# Reading a nanobody interface, mutation by mutation

The target is an Asp23/Gls24 family envelope stress response protein from Mycoplasma, possibly a single domain of it.

Target sequence: MTEEQINELREGIVNSISTVPGLVGLVNKESQAQTLRVLTETNYGKGIDIIPTSKGVEIKIFIIASLNVRTEIVARELSSAVESYFKANNHKISKINIYIKGVK

Starting nanobody, the first reference: QVQLQESGGGLVQAGGSLRLSCAASGTISSNYVAGWYRQAPGKEREFVATIFSLGTYLYADSVKGRFTISRDNAKNTVYLQMNSLKPEDTAVYYCAVADRARRLARGRWAYWGQGTQVTVSS

Here is the predicted structure of the unmutated complex.
């Protein structure tokens, strides 16, 4: 899988999840809870890891969730949106992990 | 410096089909991101479909299985094939394009067309 293909999948993931209720924003995976900041548009890719494997693509998404929605629901809806995008485009997912780094 | 012209709209009976075209002129990359949006009277503009630079695509749930987005890079033209049309598909349809970057919410588009009316009668 090429770097350009991975970047397009990252862009598709961001667009797929942008309307999920309870998603405040993406955060850098390296961020600490005390200094957590929502990534700007130009840096949203730092909140999504895409790792090709022999069984499919492993996806890690790092977020701040809203206080107004149960985090389990946010994670479930995010996973569903990503799965729908990948299925429609004939890409296999091996694993999706949603990391809720903070709540606001 | 991109201009977009939609065409192919019109009046059609429910269950019918239409194909919309969006011709891009001016300076545009052959790998541009393109999308379709629609706006019914009294409603907010809503997302319909996107085609990304390498040809992956995304659809709104309300149109999945009925609409197909495609692109002819040689003609700098994006298409929306609309099948099994319903009265609720009645709207003005807008084409939009951006440079290669889409980062967050839909609608962060650099250029928009003027729109083409689609009316679906029951």
């Amino acid at each position: 899988m090429t770097e350009e293909q991975i970047n397009e999948l990252r862009e598709g993931i961001v667009n797929s999840i942008s309307t999920v209720p309870g998603l405040v924003g993406l955060v850098n995976k390296e961020s600490q809870a005390q200094t957590l900041r929502v990534l700007t548009e130009t840096n949203y890719g730092k909140g999504i890891d895409i790792i090709p494997t022999s069984k499919g693509v492993e996806i890690k998404i790092f977020i701040i969730a809203s206080l107004n929605v149960r985090t389990e629901i946010v994670a479930r809806e995010l996973s569903s949106a990503v799965e729908s995008y990948f299925k429609a485009n004939n890409h296999k997912i091996s694993k999706i992990n949603i990391y809720i780094k903070g709540v606001k | 410096q991109v201009q977009l012209q939609e065409s192919g709209g019109g009046l059609v009976q429910a269950g019918g089909s239409l194909r919309l075209s969006c011709a891009a002129s001016g300076t545009i990359s052959s790998n541009y991101v393109a999308g379709w949006y629609r706006q019914a009277p009294g409603k907010e503009r809503e997302f319909v479909a996107t085609i990304f630079s390498l040809g992956t695509y995304l659809y709104a749930d309300s149109v999945k299985g009925r609409f197909t987005i495609s692109r002819d890079n040689a003609k700098n033209t994006v298409y929306l094939q609309m099948n099994s049309l319903k009265p609720e598909d009645t709207a003005v349809y807008y084409c939009a394009v951006a440079d290669r970057a889409r980062r967050l919410a839909r609608g962060r588009w650099a250029y928009w067309g003027q729109g083409t009316q689609v009316t679906v009668s029951s």

Every structure and every change in binding described here is the output of a computational model; none of it has been observed in an experiment.

## 1. S53R

Would S53R, in the binder's second binding loop (CDR2), turn this nanobody into a better or a worse binder? Residues are counted sequentially along the chain shown.

Prediction: a better binder. In the reference, the backbone of Ser53 hydrogen-bonds to the target's Glu8, and the backbone of Arg53 does the same, so that contact is unchanged. What differs is the side chain: a small polar group gives way to a long, positively charged one. The likely benefit is charge attraction, since the target shows acidic residues here, Glu4 and Glu8, although the modelled contacts list no new side-chain bond. The mutant becomes the reference, and Arg53 is carried forward.

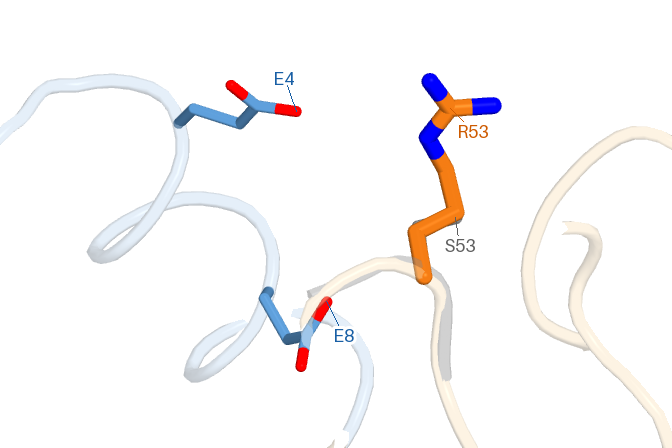
S53R beside the target's Glu4 and Glu8, with the old side chain in gray, the new one in orange and the target's residues in blue. Only one of the repeated predictions is pictured each time, with dashes for its possible hydrogen bonds; the description keeps to bonds found in a majority of the models.

## 2. L58Y + R102K + L104V

In which direction does L58Y + R102K + L104V shift affinity for the target? The first mutation is in CDR2, the other two in CDR3.

Prediction: downward, and by a large margin. In the reference, Leu58 packs against the target's Asn15, Ser16 and Tyr85, Leu104 packs against its Tyr44, and Arg102 makes only light contact around Glu11, Val14, Asn15 and Glu41. For the mutant, the model finds no placement it can trust, so there are no new contacts to read. One possible factor is that tyrosine is bulkier and more polar than the leucine it replaces, but three mutations arrive together and none can be singled out. The reference stays as it was.

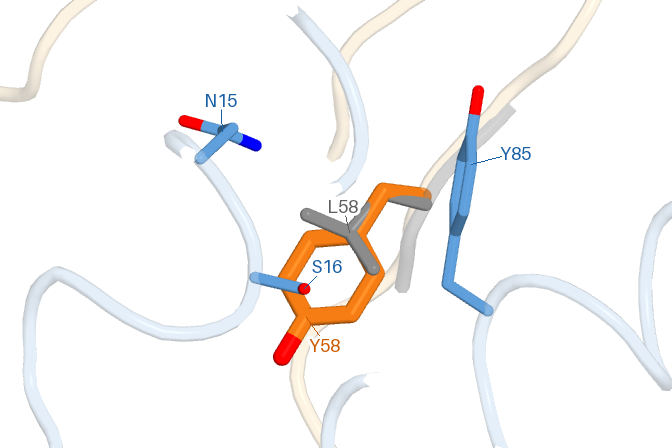
L58Y beside the target's Asn15, Ser16 and Tyr85.

## 3. Y57L + L58I + L104F

Choose one label for Y57L + L58I + L104F: beneficial, detrimental or neutral. Two neighbors in CDR2 change, along with one CDR3 residue.

Prediction: detrimental, strongly so. The side chain of the reference's Tyr57 hydrogen-bonds to the backbone of the target's Ala88 and packs against that residue, while the backbone of Tyr57 bonds to Asn89. Leu58 and Leu104 make the packing contacts described above. The mutant has no reliable modelled pose. All three new side chains are hydrophobic, so greasiness alone does not seem to be enough; shape may matter too. Which mutation does the damage stays open, and the reference is kept.

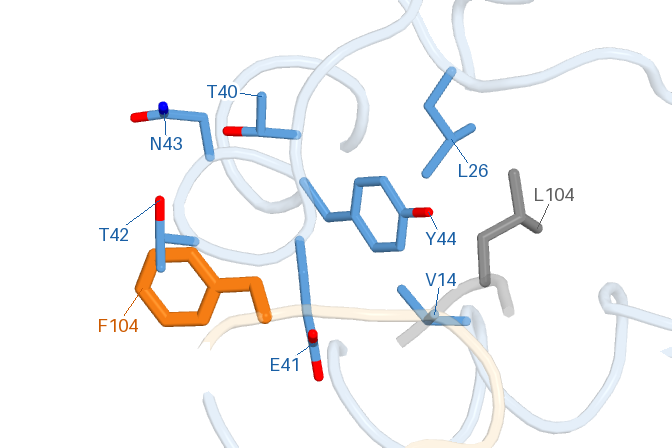
L104F, laid onto the reference's pose, near the target's Val14, Leu26, Glu41 and Tyr44.

## 4. L54A + Y57L + R108E

What would you expect if L54A + Y57L + R108E were applied to the reference and tested against the target?

Prediction: much weaker binding. Leu54, in CDR2, packs against the target's Glu4, Gln5 and Glu8, and its backbone hydrogen-bonds to Glu8. Arg108, in CDR3, forms a salt bridge with Glu41. Tyr57 holds its place at Ala88 and Asn89. With all three replaced, the model loses any dependable pose. Alanine offers far less surface than leucine, and glutamate puts a negative charge where a positive one faced an acid; either could contribute, but the trial cannot divide the blame. The reference stands.

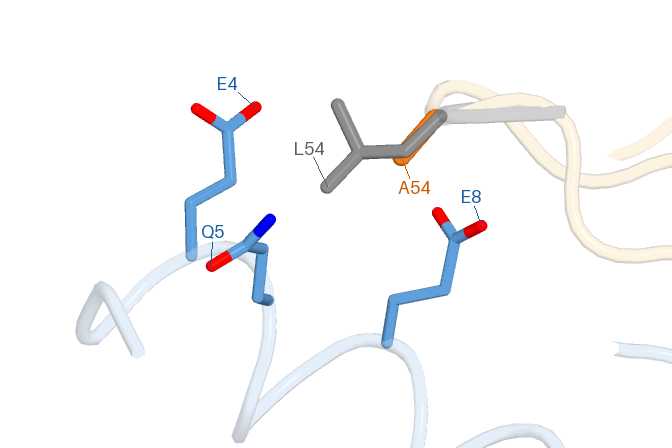
L54A, laid onto the reference's pose, beside the target's Glu4, Gln5 and Glu8.

## 5. L58Q

Does L58Q, a single mutation in CDR2, make the reference a better or a worse binder?

Prediction: a worse binder. Leu58 packs against the target's Asn15, Ser16 and Tyr85. Gln58 gives up that packing and gains a hydrogen bond to Ser16. Here the mutation stands alone, so the loss belongs to it. The likely reading is that this spot rewards a hydrophobic side chain, and that one new polar contact does not repay what leucine provided. The reference keeps Leu58.

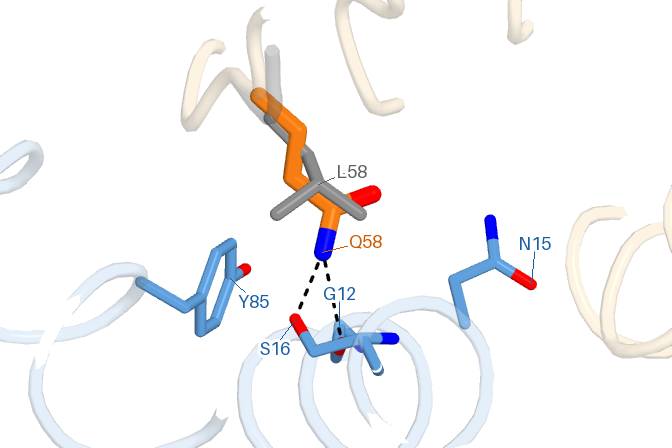
L58Q beside the target's Gly12, Asn15, Ser16 and Tyr85.

## 6. L58E + R100Y + R102L

Predict the direction in which L58E + R100Y + R102L shifts affinity for the target.

Prediction: downward, with a large expected drop. Leu58 is the packing residue just discussed. In CDR3, Arg100 grazes the target's Glu11, and Arg102 lightly contacts Glu11, Val14, Asn15 and Glu41. No trustworthy pose survives the three mutations. Glutamate is charged as well as polar, so it is probably a poor stand-in for leucine at position 58. Two positive charges also disappear from a loop that lies near target acids, and their share of the effect cannot be separated. Nothing is carried forward.

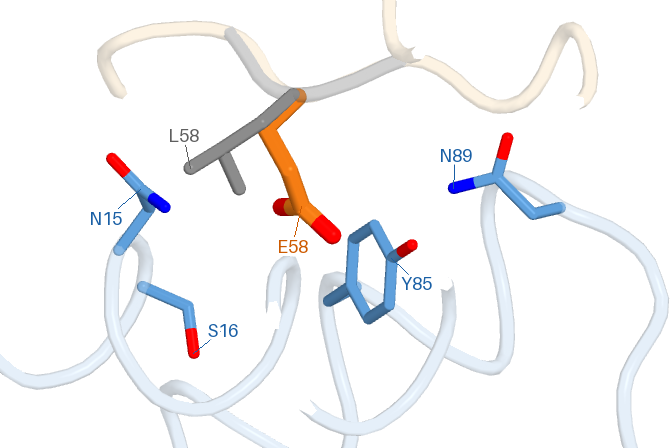
L58E, laid onto the reference's pose, beside the target's Asn15, Ser16, Tyr85 and Asn89.

## 7. F52Y + R53G + R100W + A101L

Which label fits F52Y + R53G + R100W + A101L: beneficial, detrimental or neutral? The first two mutations are in CDR2, the last two in CDR3.

Prediction: detrimental, by a wide margin. Phe52 packs against the target's Glu8, Glu11, Gly12, Asn15 and Tyr85, a broad set of contacts for one side chain. Arg53 bonds to Glu8 through its backbone, while Arg100 and Ala101 touch the target only lightly. The mutant yields no confident placement. Tyrosine keeps the aromatic ring but adds a polar hydroxyl, glycine removes the positive charge at 53, and two CDR3 side chains become bulky. Any of these might matter, and the contacts do not say which. The reference is unchanged.

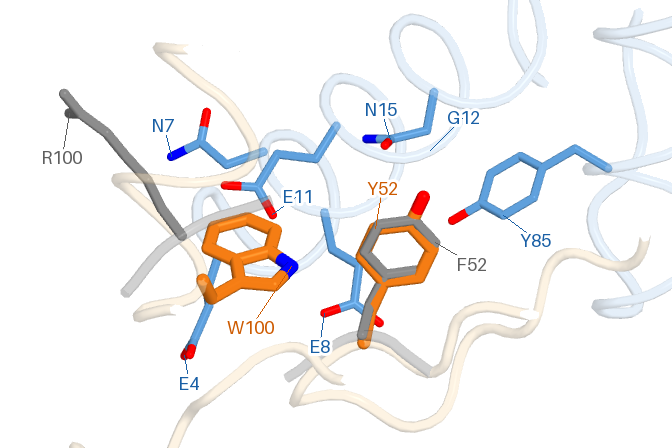
F52Y and R100W, laid onto the reference's pose, near the target's Glu8, Glu11, Gly12, Asn15 and Tyr85.

## 8. G55H + Y57Q + A101Y + R103N

What would you expect from G55H + Y57Q + A101Y + R103N, two mutations in CDR2 and two in CDR3?

Prediction: far weaker binding. The reference's Gly55 hydrogen-bonds to the target's Glu8 through its backbone, and Tyr57 contacts Ala88 and Asn89. Ala101 sits lightly near Glu11 and Asn15. Arg103 packs against Glu41 and Tyr44 and forms a salt bridge with Glu41. The model cannot settle the mutant on the target. Asparagine has no charge with which to replace that salt bridge, and two small residues become large ones, so both charge and crowding are plausible causes. Neither is isolated, and the reference remains.

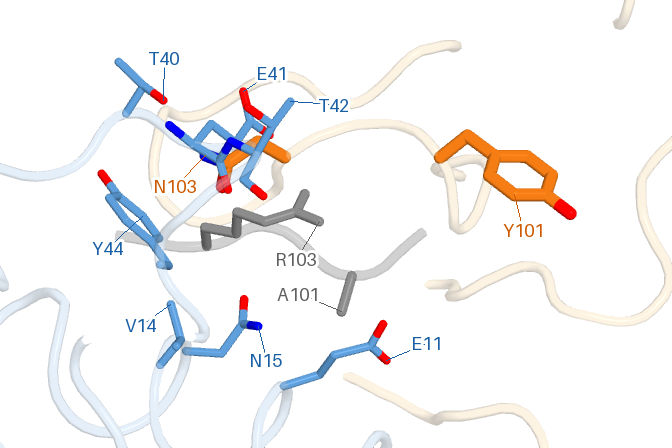
A101Y and R103N, laid onto the reference's pose, near the target's Glu11, Asn15, Glu41 and Tyr44.

## 9. Y57T + L58D + R102K + R103T

Is the reference a better or a worse binder once it carries Y57T + L58D + R102K + R103T?

Prediction: a much worse binder. The mutations touch the Tyr57 contacts at the target's Ala88 and Asn89, the Leu58 packing on Asn15, Ser16 and Tyr85, the light contacts of Arg102, and the Arg103 salt bridge with Glu41. No dependable pose remains. Aspartate at 58 is the most suspect change, because it puts a charged group where leucine makes hydrophobic contact, but that is an inference from a bundle of four. The reference holds.

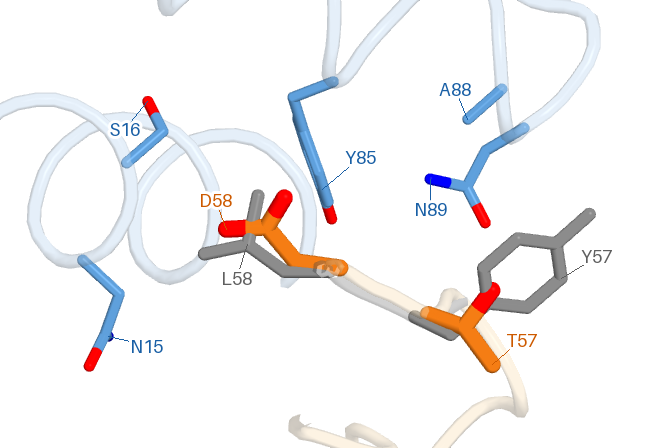
Y57T and L58D, laid onto the reference's pose, beside the target's Asn15, Ser16, Tyr85, Ala88 and Asn89.

## 10. T56S + R103G + A105I

In which direction does T56S + R103G + A105I move affinity? Position 56 is in CDR2; 103 and 105 are in CDR3.

Prediction: upward; affinity likely rises. Some contacts are lost. Thr56 hydrogen-bonds to the target's Glu8 and Tyr85 and packs against Glu8, Tyr85 and Asn89, whereas Ser56 keeps only its Glu8 contacts. Arg103 gives up its salt bridge with Glu41, and Arg108 loses its own. In return, the backbones of Gly103 and Ile105 both hydrogen-bond to Asn15, and Ile105 packs there, where Ala105 had no steady contact. The larger hydrophobic side chain at 105 may help, but the three mutations are not separated. All three carry forward in the new reference.

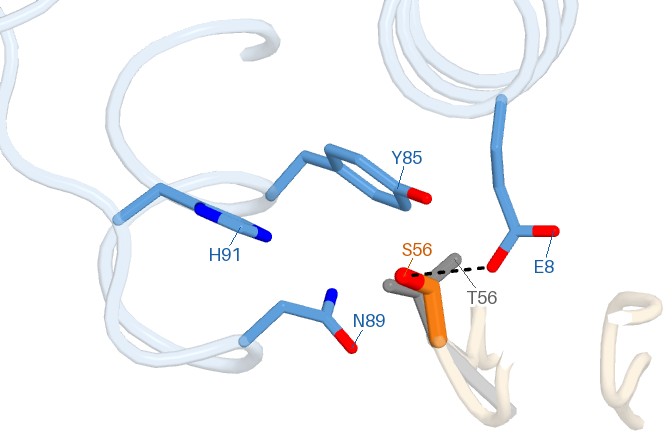
T56S beside the target's Glu8, Tyr85, Asn89 and His91.

## 11. N31K + A98S + R100K + R102V

Choose a label for N31K + A98S + R100K + R102V: beneficial, detrimental or neutral. Position 31 is in CDR1, the rest in CDR3.

Prediction: beneficial. Positions 31, 98 and 100 have no steady target contact before or after. Arg102 only brushes the target's Glu11 and Glu41, while Val102 packs against Glu41 and Tyr44. Elsewhere, Arg53 trades a salt bridge with Glu4 for one with Glu11, Arg108 regains its salt bridge with Glu41, and Ile105 loses its backbone bond to Asn15. Valine's compact hydrophobic side chain may suit the surface beside Tyr44, though the gain belongs to the set. All four mutations join the reference.

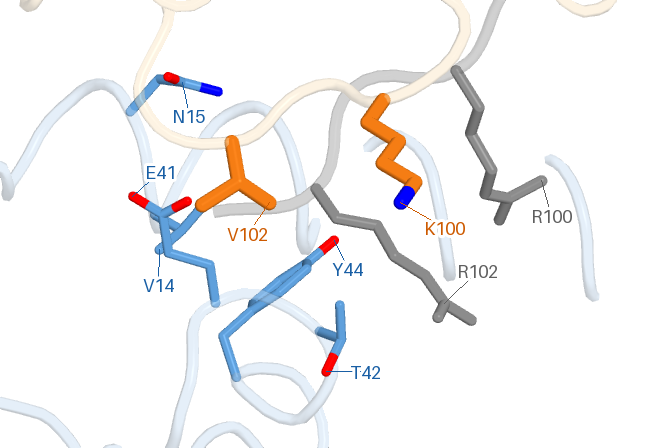
R100K and R102V, with the old binder laid onto the new pose, near the target's Val14, Asn15, Glu41 and Tyr44.

## 12. L54R + G55R + Y57R + G103M

What would you expect if L54R + G55R + Y57R + G103M were applied to this reference?

Prediction: much weaker binding. Leu54 packs against the target's Glu4, Gln5 and Glu8 and bonds to Glu8 through its backbone. Gly55 lies lightly against Glu8 and Asn89, Tyr57 contacts Ala88 and Asn89, and the backbone of Gly103 bonds to Asn15. The mutant has no credible pose. Nearby acids might seem to invite arginine, yet three long, charged side chains crowded into CDR2 probably disturb the fit. No single mutation can be blamed, and the reference stays.

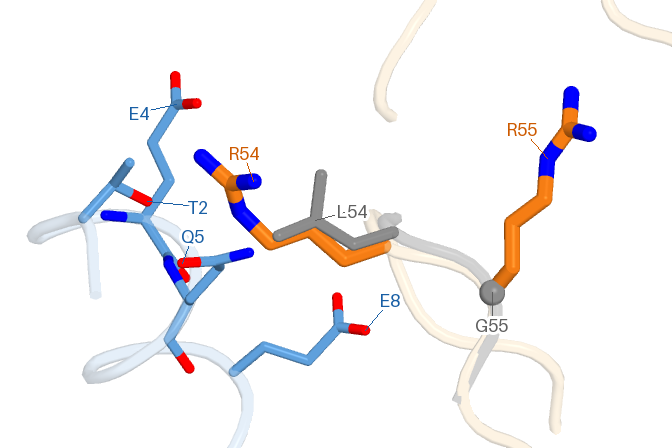
L54R and G55R, laid onto the reference's pose, near the target's Glu4, Gln5 and Glu8.

## 13. F52V

Does the single CDR2 mutation F52V make a better or a worse binder?

Prediction: a far worse binder. Phe52 packs against the target's Glu8, Glu11, Gly12 and Tyr85. With valine there, the model no longer finds a pose it trusts. Valine is also hydrophobic, so the likely loss is size and the aromatic ring. Because nothing else changes, the effect belongs to this position. Phe52 stays in the reference.

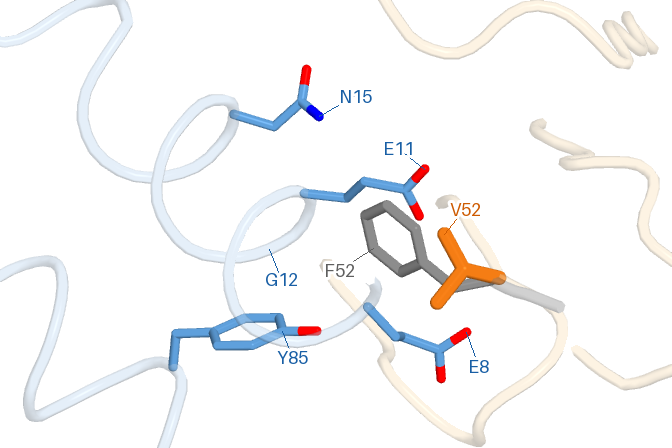
F52V, laid onto the reference's pose, beside the target's Glu8, Glu11, Gly12 and Tyr85.

## 14. Y57T + D99E + R108E

Predict the direction in which Y57T + D99E + R108E shifts affinity.

Prediction: neither direction; affinity likely stays about the same. Thr57 loses the side-chain contacts with the target's Ala88 but keeps the backbone hydrogen bond to Asn89. Position 99 has no steady contact either way. Arg108 gives up its salt bridge with Glu41, and Glu108 leaves two like charges close together. That should be unfavorable, and the contacts do not explain why the overall result holds level. The mutant is not adopted.

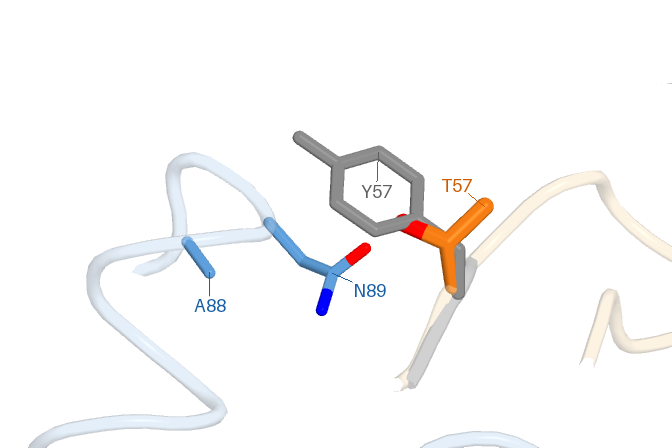
Y57T beside the target's Ala88 and Asn89.

## 15. R53S + S56T + Y57T + I105A

Beneficial, detrimental or neutral: which label suits R53S + S56T + Y57T + I105A?

Prediction: detrimental, and heavily. Arg53 has its salt bridge with the target's Glu11 and a backbone bond to Glu8. Ser56 bonds to and packs against Glu8, Tyr57 contacts Ala88 and Asn89, and Ile105 lies lightly near Asn15, Ser18 and Thr19. The mutant has no reliable pose. Losing the positive charge at 53 may contribute. Still, positions 53, 56 and 105 return to their starting residues, which the starting design accommodates, so the contacts do not fully explain the collapse. The reference is kept.

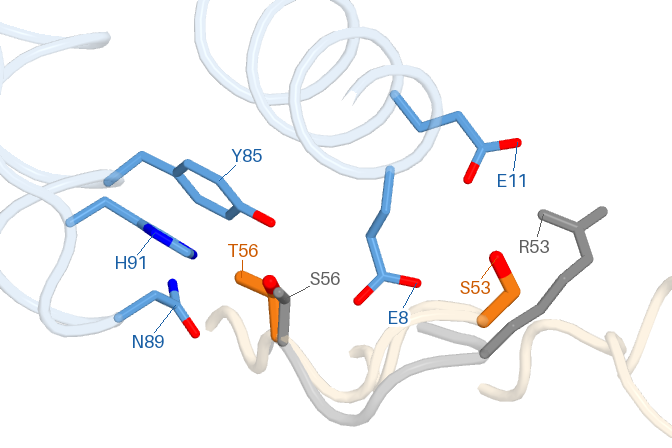
R53S and S56T, laid onto the reference's pose, near the target's Glu8, Glu11, Tyr85 and Asn89.

## 16. Y57T

What would you expect from Y57T by itself?

Prediction: roughly unchanged binding. Thr57 again drops the hydrogen bond to the backbone of the target's Ala88 and the packing there, while its own backbone still bonds to Asn89. The retained backbone contact may be what matters more here. With no gain to justify a change, the reference keeps Tyr57.

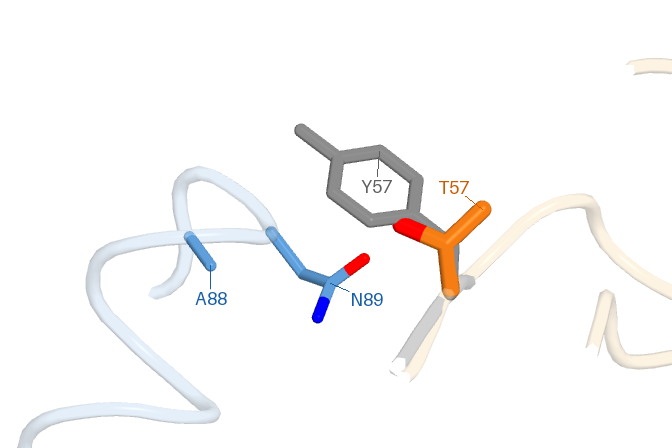
Y57T beside the target's Ala88 and Asn89.

## The best design

The best design is the reference set in trial 11, predicted to bind far better than the start. It carries N31K, S53R, T56S, A98S, R100K, R102V, R103G and A105I.

Final sequence: QVQLQESGGGLVQAGGSLRLSCAASGTISSKYVAGWYRQAPGKEREFVATIFRLGSYLYADSVKGRFTISRDNAKNTVYLQMNSLKPEDTAVYYCAVSDKAVGLIRGRWAYWGQGTQVTVSS

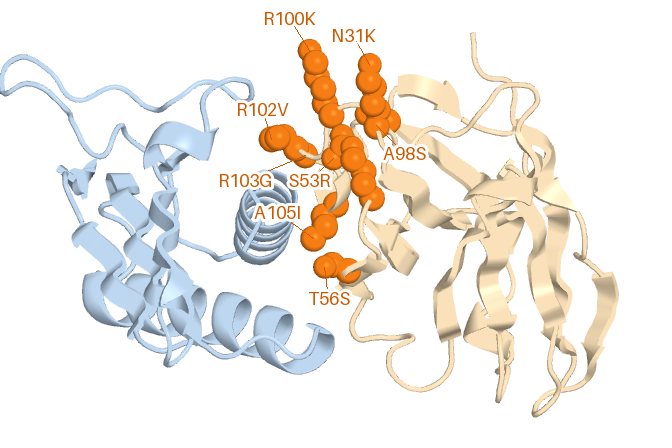
The whole final complex, with the target in pale blue, the binder in pale orange and the side chains that differ from the start as orange spheres.

## What this target wants from a binder

The predictions favor a CDR2 that lays hydrophobic side chains along the target's helices. Position 52 calls for a large aromatic: Phe52 reaches Glu8, Glu11, Gly12 and Tyr85, and valine alone is enough to lose the pose. Position 58 favors leucine against Asn15 and Tyr85. Glutamine alone weakens predicted binding there, and tyrosine, isoleucine, glutamate and aspartate all appear in failing combinations. Leu54 looks worth keeping too, though alanine and arginine were tried only alongside other mutations.

Position 53 favors a positive charge near the target's acids; arginine helps on its own. That does not make arginine welcome throughout the loop, as the failing set with arginine at 54, 55 and 57 suggests. Position 57 is more forgiving: threonine does about as well as tyrosine.

In CDR3, the best design pairs valine at 102, against Glu41 and Tyr44, with glycine at 103, whose backbone bonds to Asn15. Both arrived in groups, so their separate worth is unknown, as is that of serine at 56 and isoleucine at 105. Arg108 forms a sensible salt bridge with Glu41, yet one set that reversed its charge held level, so it may not be essential.

What to avoid, then, is shrinking Phe52, putting a polar or charged side chain at 58, and changing several contact residues at once, which most often cost the model its pose and hid the cause.